Designing a minibinder for a Gordonia DUF4262 protein

A site that mixes greasy side chains, charged groups and an exposed strand edge poses a chemical problem: a binder must cover the nonpolar surface while finding partners for the polar groups it takes out of water. The target here, a DUF4262 domain-containing protein from Gordonia rubripertincta, presented such a site to a 94-residue minibinder. All structures and binding outcomes below were computed, not measured.

Target sequence: MCRGFGVDNYIDDVRATIETFGWALQYVESEVDRDGIHPAFCYTVGLTDLGSPEIVVTGRGPRESSMILNSLGTSVASGMLDIES

Starting binder sequence: GPDPFTAALLAALQSPDDSLVLVVDEATRRVLLRTKSEPADRFAERLRRSPLPVAEFADQVERLDRDGRRRYRVEVEPLHPPGETNYALVLTRV

This is the structural model for those sequences.
């Protein structure tokens, strides 16, 4: 769920995660509104500091999304994946 | 447990000798991330030069290649909400 973008403690926690681990993940739960169902998604924050684009995965729960994104991030940070630019 | 694409991706990232990962932007034909290896470089170049959509390129790679010494199974997954152009391809040597 995307919560509290105006919450300073939340933003500070995200920034600290990026500084400590290299990136953070943000998970947005699916939503239903009058326009329909909006699928859940998860995205990286901080991969651009490594020269990589941020990555989004959709249609999965938070655990599977984090497995995909953390594995990609770790591979970028360790040099196992080359960044094209 | 994780779905088949997730399992293939995790395995590929741990075994770059047998599997390749490419993250591509279909609209620009750019390969944004790729396994650090010469086979991945060759597939990235083939993708850049191919006029095929990524899914059709993946199908072409999976066909038998009588001239090739290696064949690949290709898993393809969009990494963006529907309508975005980024894909991840996992190529596993068979």

In the starting model, the binder's first helix laid T6, L9, L10 and L13 along a target helix bearing E64, M67, I68, S71 and L72. Binder residues L32, R34 and K36, in and just beyond the second strand, made backbone hydrogen bonds with target E84, D82 and M80, respectively. Binder loop residues D3 and E77 formed salt bridges with target R60. Each variant was compared with the baseline, meaning the best design up to that point, and every swap was in the binder.

L9I was worth a look, because it impaired predicted binding. The leucine, in the first helix, had rested against target I68 and L72, whereas the variant could not be placed reliably on the target. Isoleucine is just as greasy but branches next to the backbone, which may have suited this helical position less well.

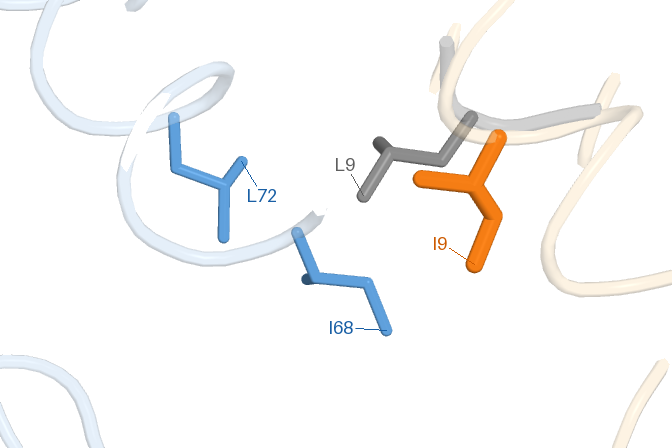
L9I beside target I68 and L72, with the old side chain in gray, the new one in orange and target residues in blue. The close-ups each come from a single predicted structure, whose polar contacts are dashed; the text goes by what most predictions agree on, which may be fewer bonds.

I'd call T35I a loser for predicted binding. The threonine, in the second strand, had only grazed target M80 and L81, and the swap left no trustworthy bound arrangement. Such light contacts did not explain the loss.

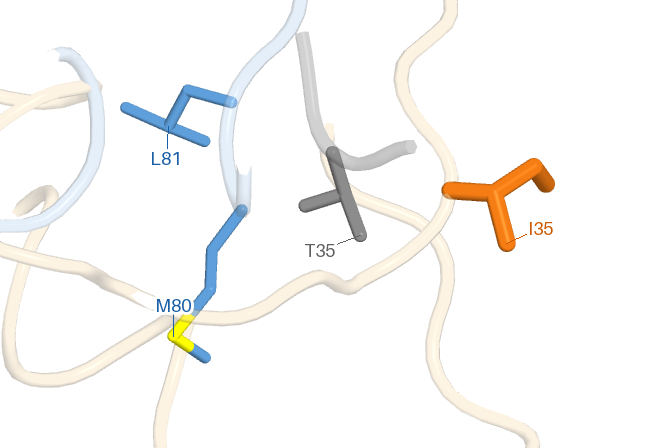
T35I laid onto the earlier design's pose, with target M80 and L81.

With R48N, binding held steady, per the model. The arginine had reached from the second helix to form a salt bridge with target E84, while the shorter, neutral asparagine found no lasting partner. Binder L9 also lost contact with target L72. The bridge appeared dispensable, but the swap was not kept.

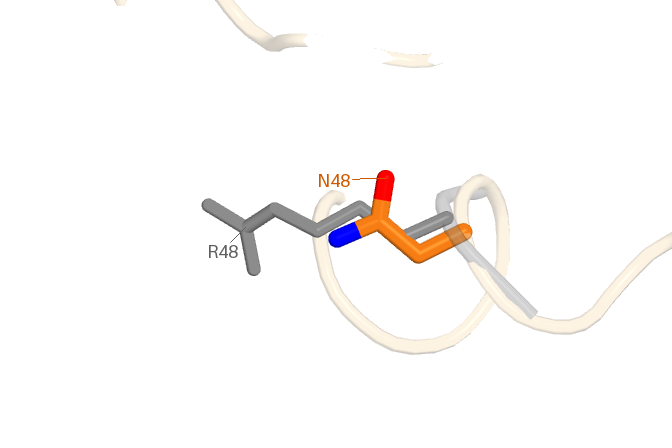
R48N with the old binder laid onto the new pose and no target residue near enough to draw.

E77I merited a look, because it didn't move predicted binding. The loop glutamate's salt bridge with target R60 gave way to a glancing contact from isoleucine, and binder L9 again let go of target L72. Binder D3 also paired with that arginine, which may have made the glutamate expendable. The starting design remained the baseline.

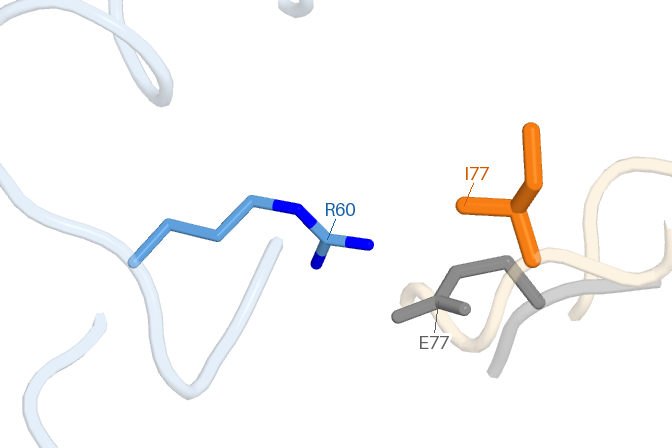
E77I beside target R60.

I'd count L33R a loser for modelled binding. This second-strand leucine had nestled among target V76, L81 and I83, and with arginine no dependable complex emerged. A long, charged side chain probably fitted poorly among those nonpolar neighbours, which could not replace its hydrogen bonds to water.

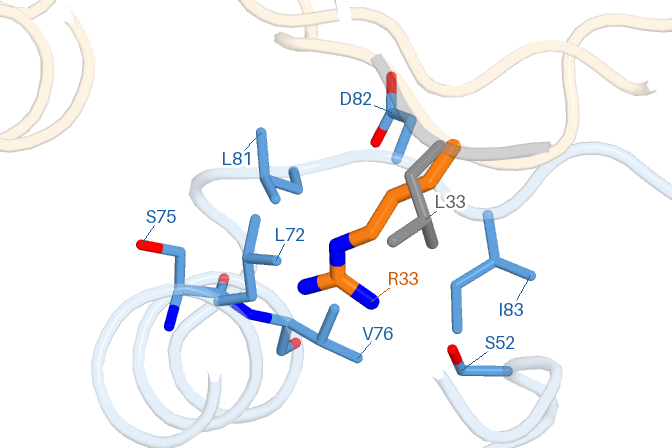
L33R laid onto the earlier design's pose, among target residues including V76, L81 and I83.

G1S was tried, and binding rose, per the model. Neither glycine nor serine at the binder's N-terminus held a consistent contact with the target. Elsewhere, binder R30 and R34 gained salt bridges with target E84 and D82, respectively, and binder K36 settled against target M80. Meanwhile, binder L9, L32 and L33 lost their respective contacts with target L72, P53 and V76. The benefit may have come from better charge pairing along the strand, though how serine would cause that was unclear. G1S became the baseline.

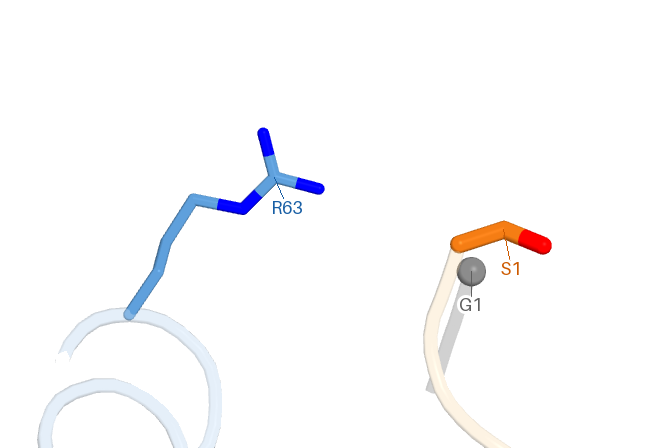
G1S beside target R63.

L13Y deserved a look, because it severely impaired predicted binding. From the first helix, the leucine had touched target S71, L72 and L81, spanning the target's helix and strand. The tyrosine variant had no convincing docked position, suggesting that a large, rigid ring with a hydroxyl could not fit that junction.

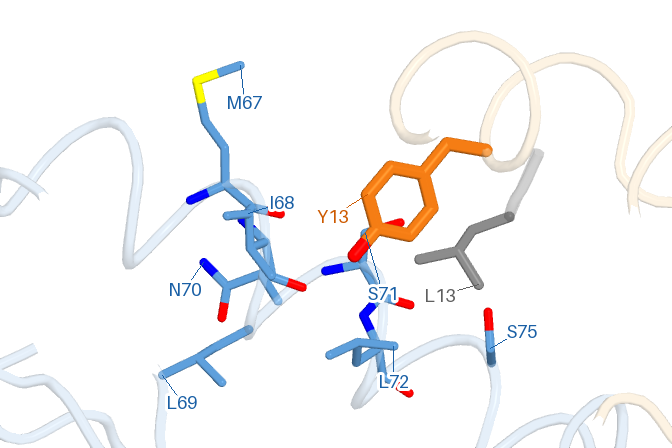
L13Y laid onto the earlier design's pose, with target residues including I68, S71, L72 and S75.

I'd call D3S neutral for predicted binding. The loop aspartate had formed a salt bridge with target R60 but also sat near the like charge of target E64. Serine gave up the bridge and hydrogen-bonded to that glutamate, so lost attraction and relieved repulsion may have cancelled. Binder P2 gained contact with target M67, while binder K36 parted from target L81. The swap was not carried forward.

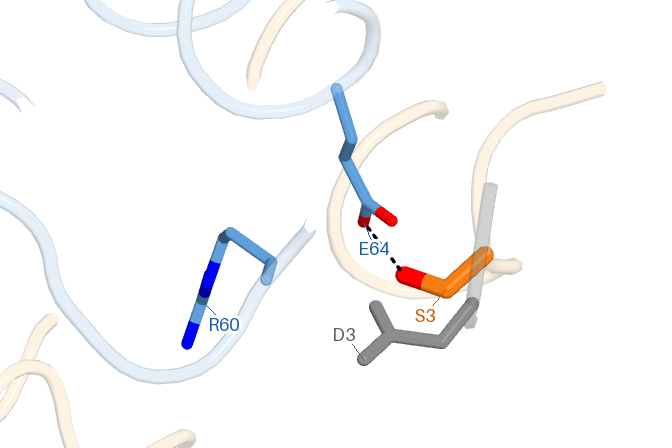
D3S beside target R60 and E64.

With R34Y, binding dropped sharply, per the model. The second-strand arginine had lain against target D82, holding it through both a backbone hydrogen bond and a salt bridge. With tyrosine, the binder's placement became uncertain. Tyrosine can make the same backbone bonds, so the lost charge or the ring's bulk was the likelier cause.

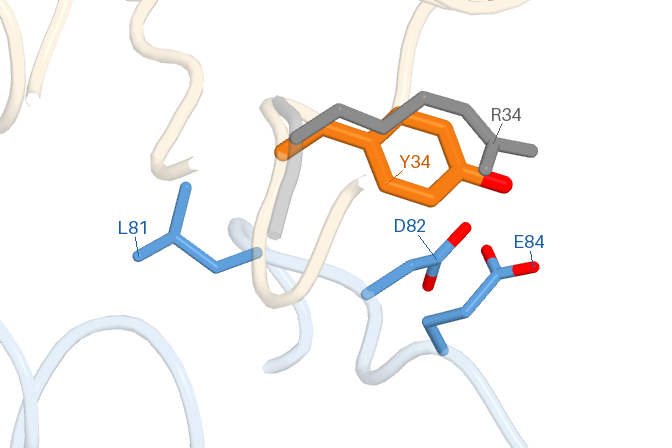
R34Y beside target L81, D82 and E84.

P16M was worth a look, because it greatly weakened predicted binding. The proline, in the loop after the first helix, had leaned on target M80, and the variant gave no reliable complex. Methionine is also nonpolar, so the loss pointed to proline's compact shape or its restraint of the backbone.

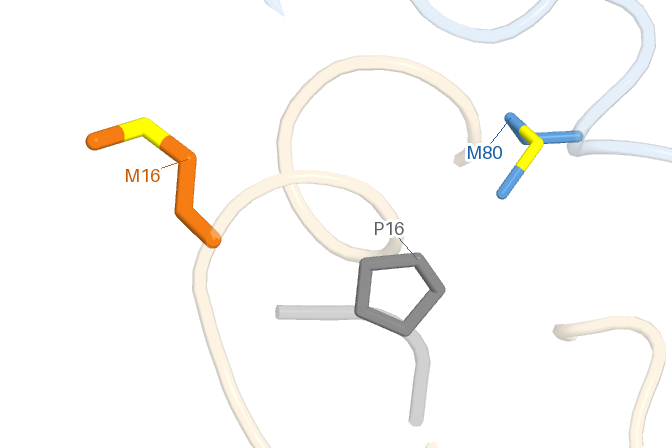
P16M laid onto the earlier design's pose, with target M80.

I'd call L13Q a heavy loser for modelled binding. Where leucine had fitted against target S71, L72 and L81, glutamine left the binder without a well-defined position. Burying an amide beside the target's leucines probably cost hydration and returned little.

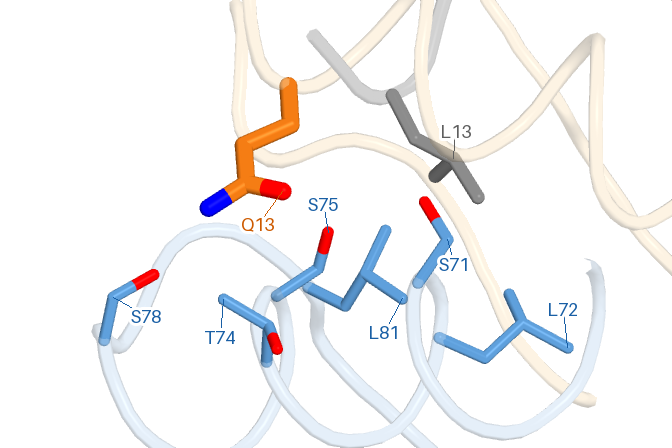
L13Q laid onto the earlier design's pose, with target residues including S71, L72 and L81.

L32I was tried, and computed binding rose. Both residues made the same backbone hydrogen bond from the second strand to target E84, so the contacts did not explain the gain. One possibility is that isoleucine, whose beta branching favors extended backbones, steadied the strand. The baseline became G1S+L32I.

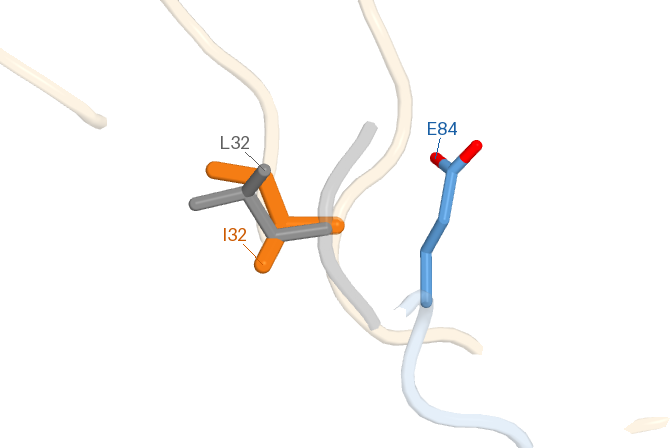
L32I beside target E84.

L33Y merited a look, because it badly impaired predicted binding. In this baseline the leucine lay against target L81 and I83, and its replacement could not be docked with any certainty. As with arginine, a larger and more polar side chain seemed ill suited to that nonpolar patch.

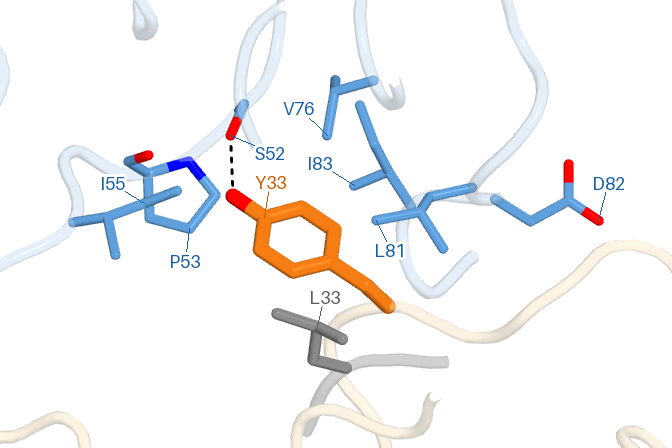
L33Y among target residues including P53, V76, L81 and I83.

I'd judge K36E a major loser for predicted binding. The lysine, just past the second strand, had made a backbone hydrogen bond with target M80 and stretched along target M80, L81 and D82. No credible binding geometry survived the swap. Reversing the charge next to target D82 plausibly introduced repulsion, and glutamate also offered less hydrocarbon for packing.

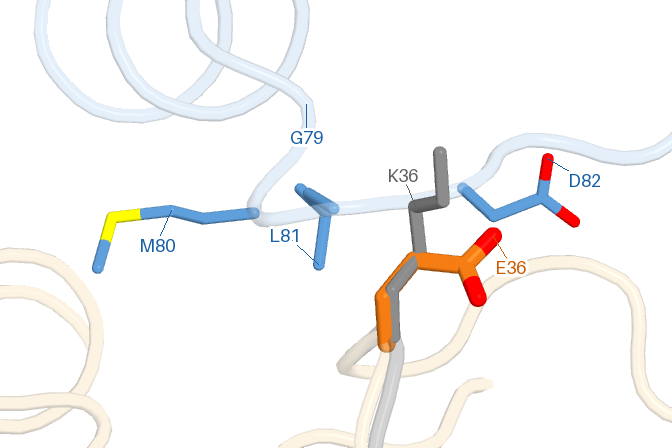
K36E beside target G79, M80, L81 and D82.

With L9V, binding fell steeply, per the model. The leucine only brushed target I68 in this baseline, yet the valine variant had no dependable placement. Both replacements tried here were beta-branched and less favorable in helices than leucine, so the damage may have involved the binder's own helix as much as the contact.

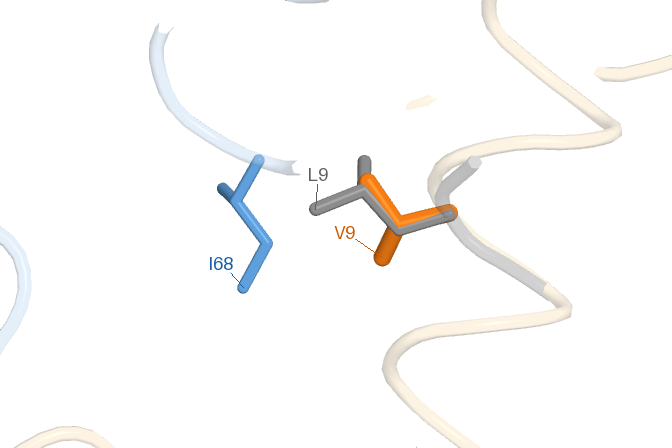
L9V beside target I68.

L33F deserved a look, because it sharply reduced predicted binding. Leucine's fit against target L81 and I83 again gave way to an unresolved complex. Phenylalanine has neither arginine's charge nor tyrosine's hydroxyl, so size and shape offered the simplest explanation for all three losses.

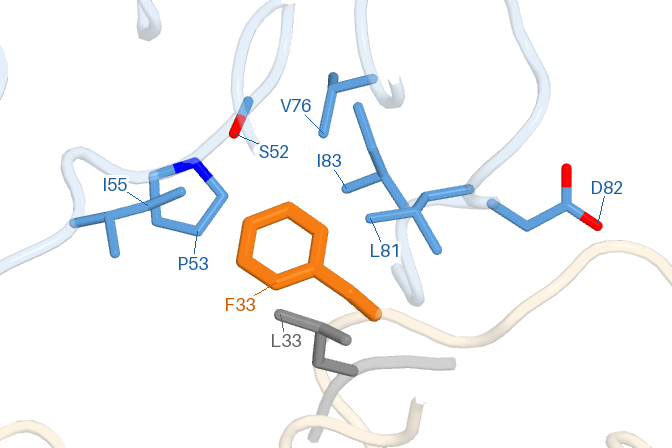
L33F among target residues including I55, V76, L81 and I83.

I'd call P16K a heavy loser for computed binding. The proline had rested on target M80, while the lysine variant found no convincing seat on the target. Flexible side chains, both nonpolar and charged, had now failed here, supporting the inference that proline held the loop in a useful shape.

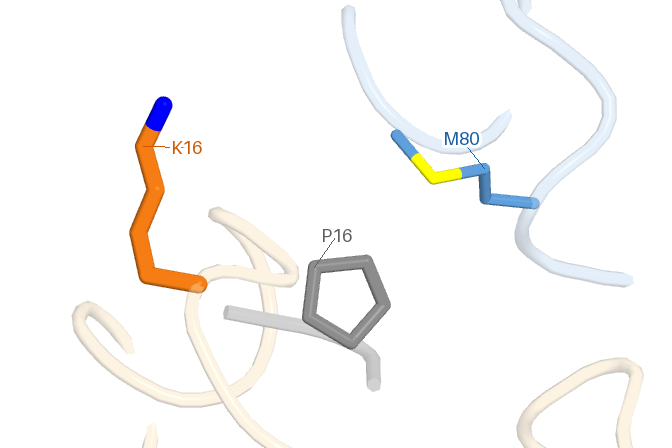
P16K laid onto the earlier design's pose, with target M80.

L13V was tried, and modelled binding dropped. Valine still met target S71 but no longer reached target L72 or L81. Binder F5 picked up target I68, and binder L9 picked up target S71 and L72. However, binder R30 lost its salt bridge with target E84, and binder K36 lost its packing against target M80 and L81. Valine seemed more tolerable than tyrosine or glutamine, but too short to link the target's helix and strand.

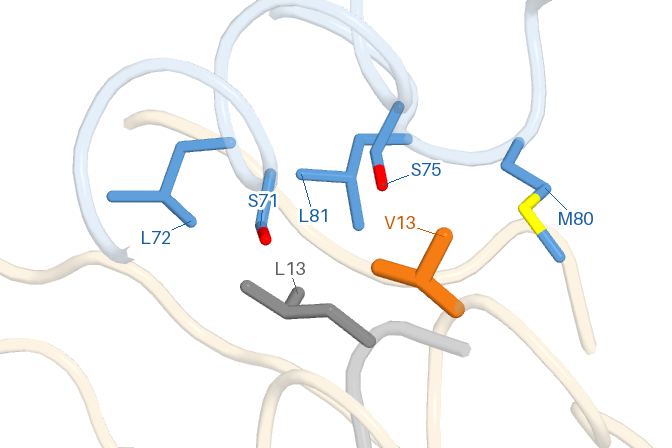
L13V with target S71, L72, S75, M80 and L81.

E77D was worth a look, because it improved predicted binding. Aspartate kept the salt bridge with target R60 using a side chain one methylene shorter. Binder L79 gained contact with target G59, binder P2 met target M67, and binder D3 gained a backbone hydrogen bond to target E64. Since removing the charge with isoleucine had been neutral on an earlier baseline, the benefit probably came from a closer fit of the surrounding loops more than from the bridge itself. The swap was kept.

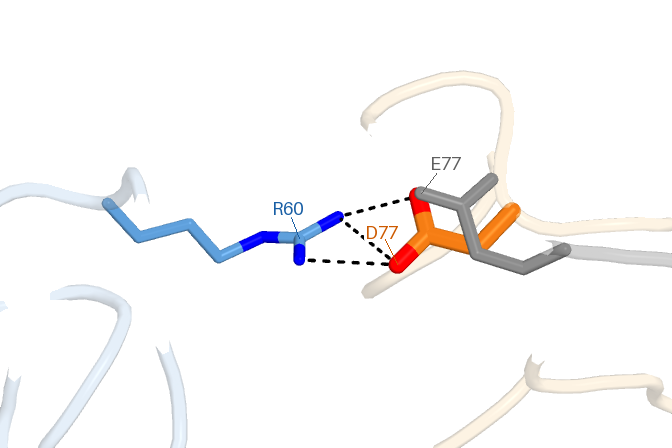
E77D beside target R60.

The best design overall was G1S+L32I+E77D, which had a confidently modelled interface and was predicted to bind far better than the start.

Final binder sequence: SPDPFTAALLAALQSPDDSLVLVVDEATRRVILRTKSEPADRFAERLRRSPLPVAEFADQVERLDRDGRRRYRVEVDPLHPPGETNYALVLTRV

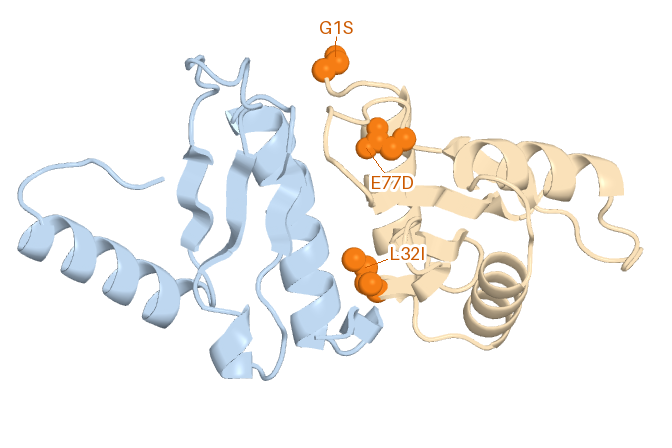
The whole final complex, with the target in pale blue, the binder in pale orange and the side chains changed by G1S+L32I+E77D as orange spheres.

For this target, the predictions favored leucine at binder positions 9, 13 and 33, facing the nonpolar surface of target I68, L72, L81 and I83. They also favored a rigid proline at binder position 16 against target M80, and backbone pairing along the target's strand edge, with positive binder R34 and K36 beside target D82. The swaps to avoid were beta-branched residues at binder position 9, shorter, polar or aromatic ones at 13, flexible ones at 16, bulky ones at 33, isoleucine at 35, and loss of the positive side chain at 34 or 36. Salt bridges from binder positions 3, 48 and 77 could each be given up singly. The predicted gains came from small changes around the nonpolar core: serine at binder position 1, isoleucine at 32, and a short acidic side chain at 77 facing target R60.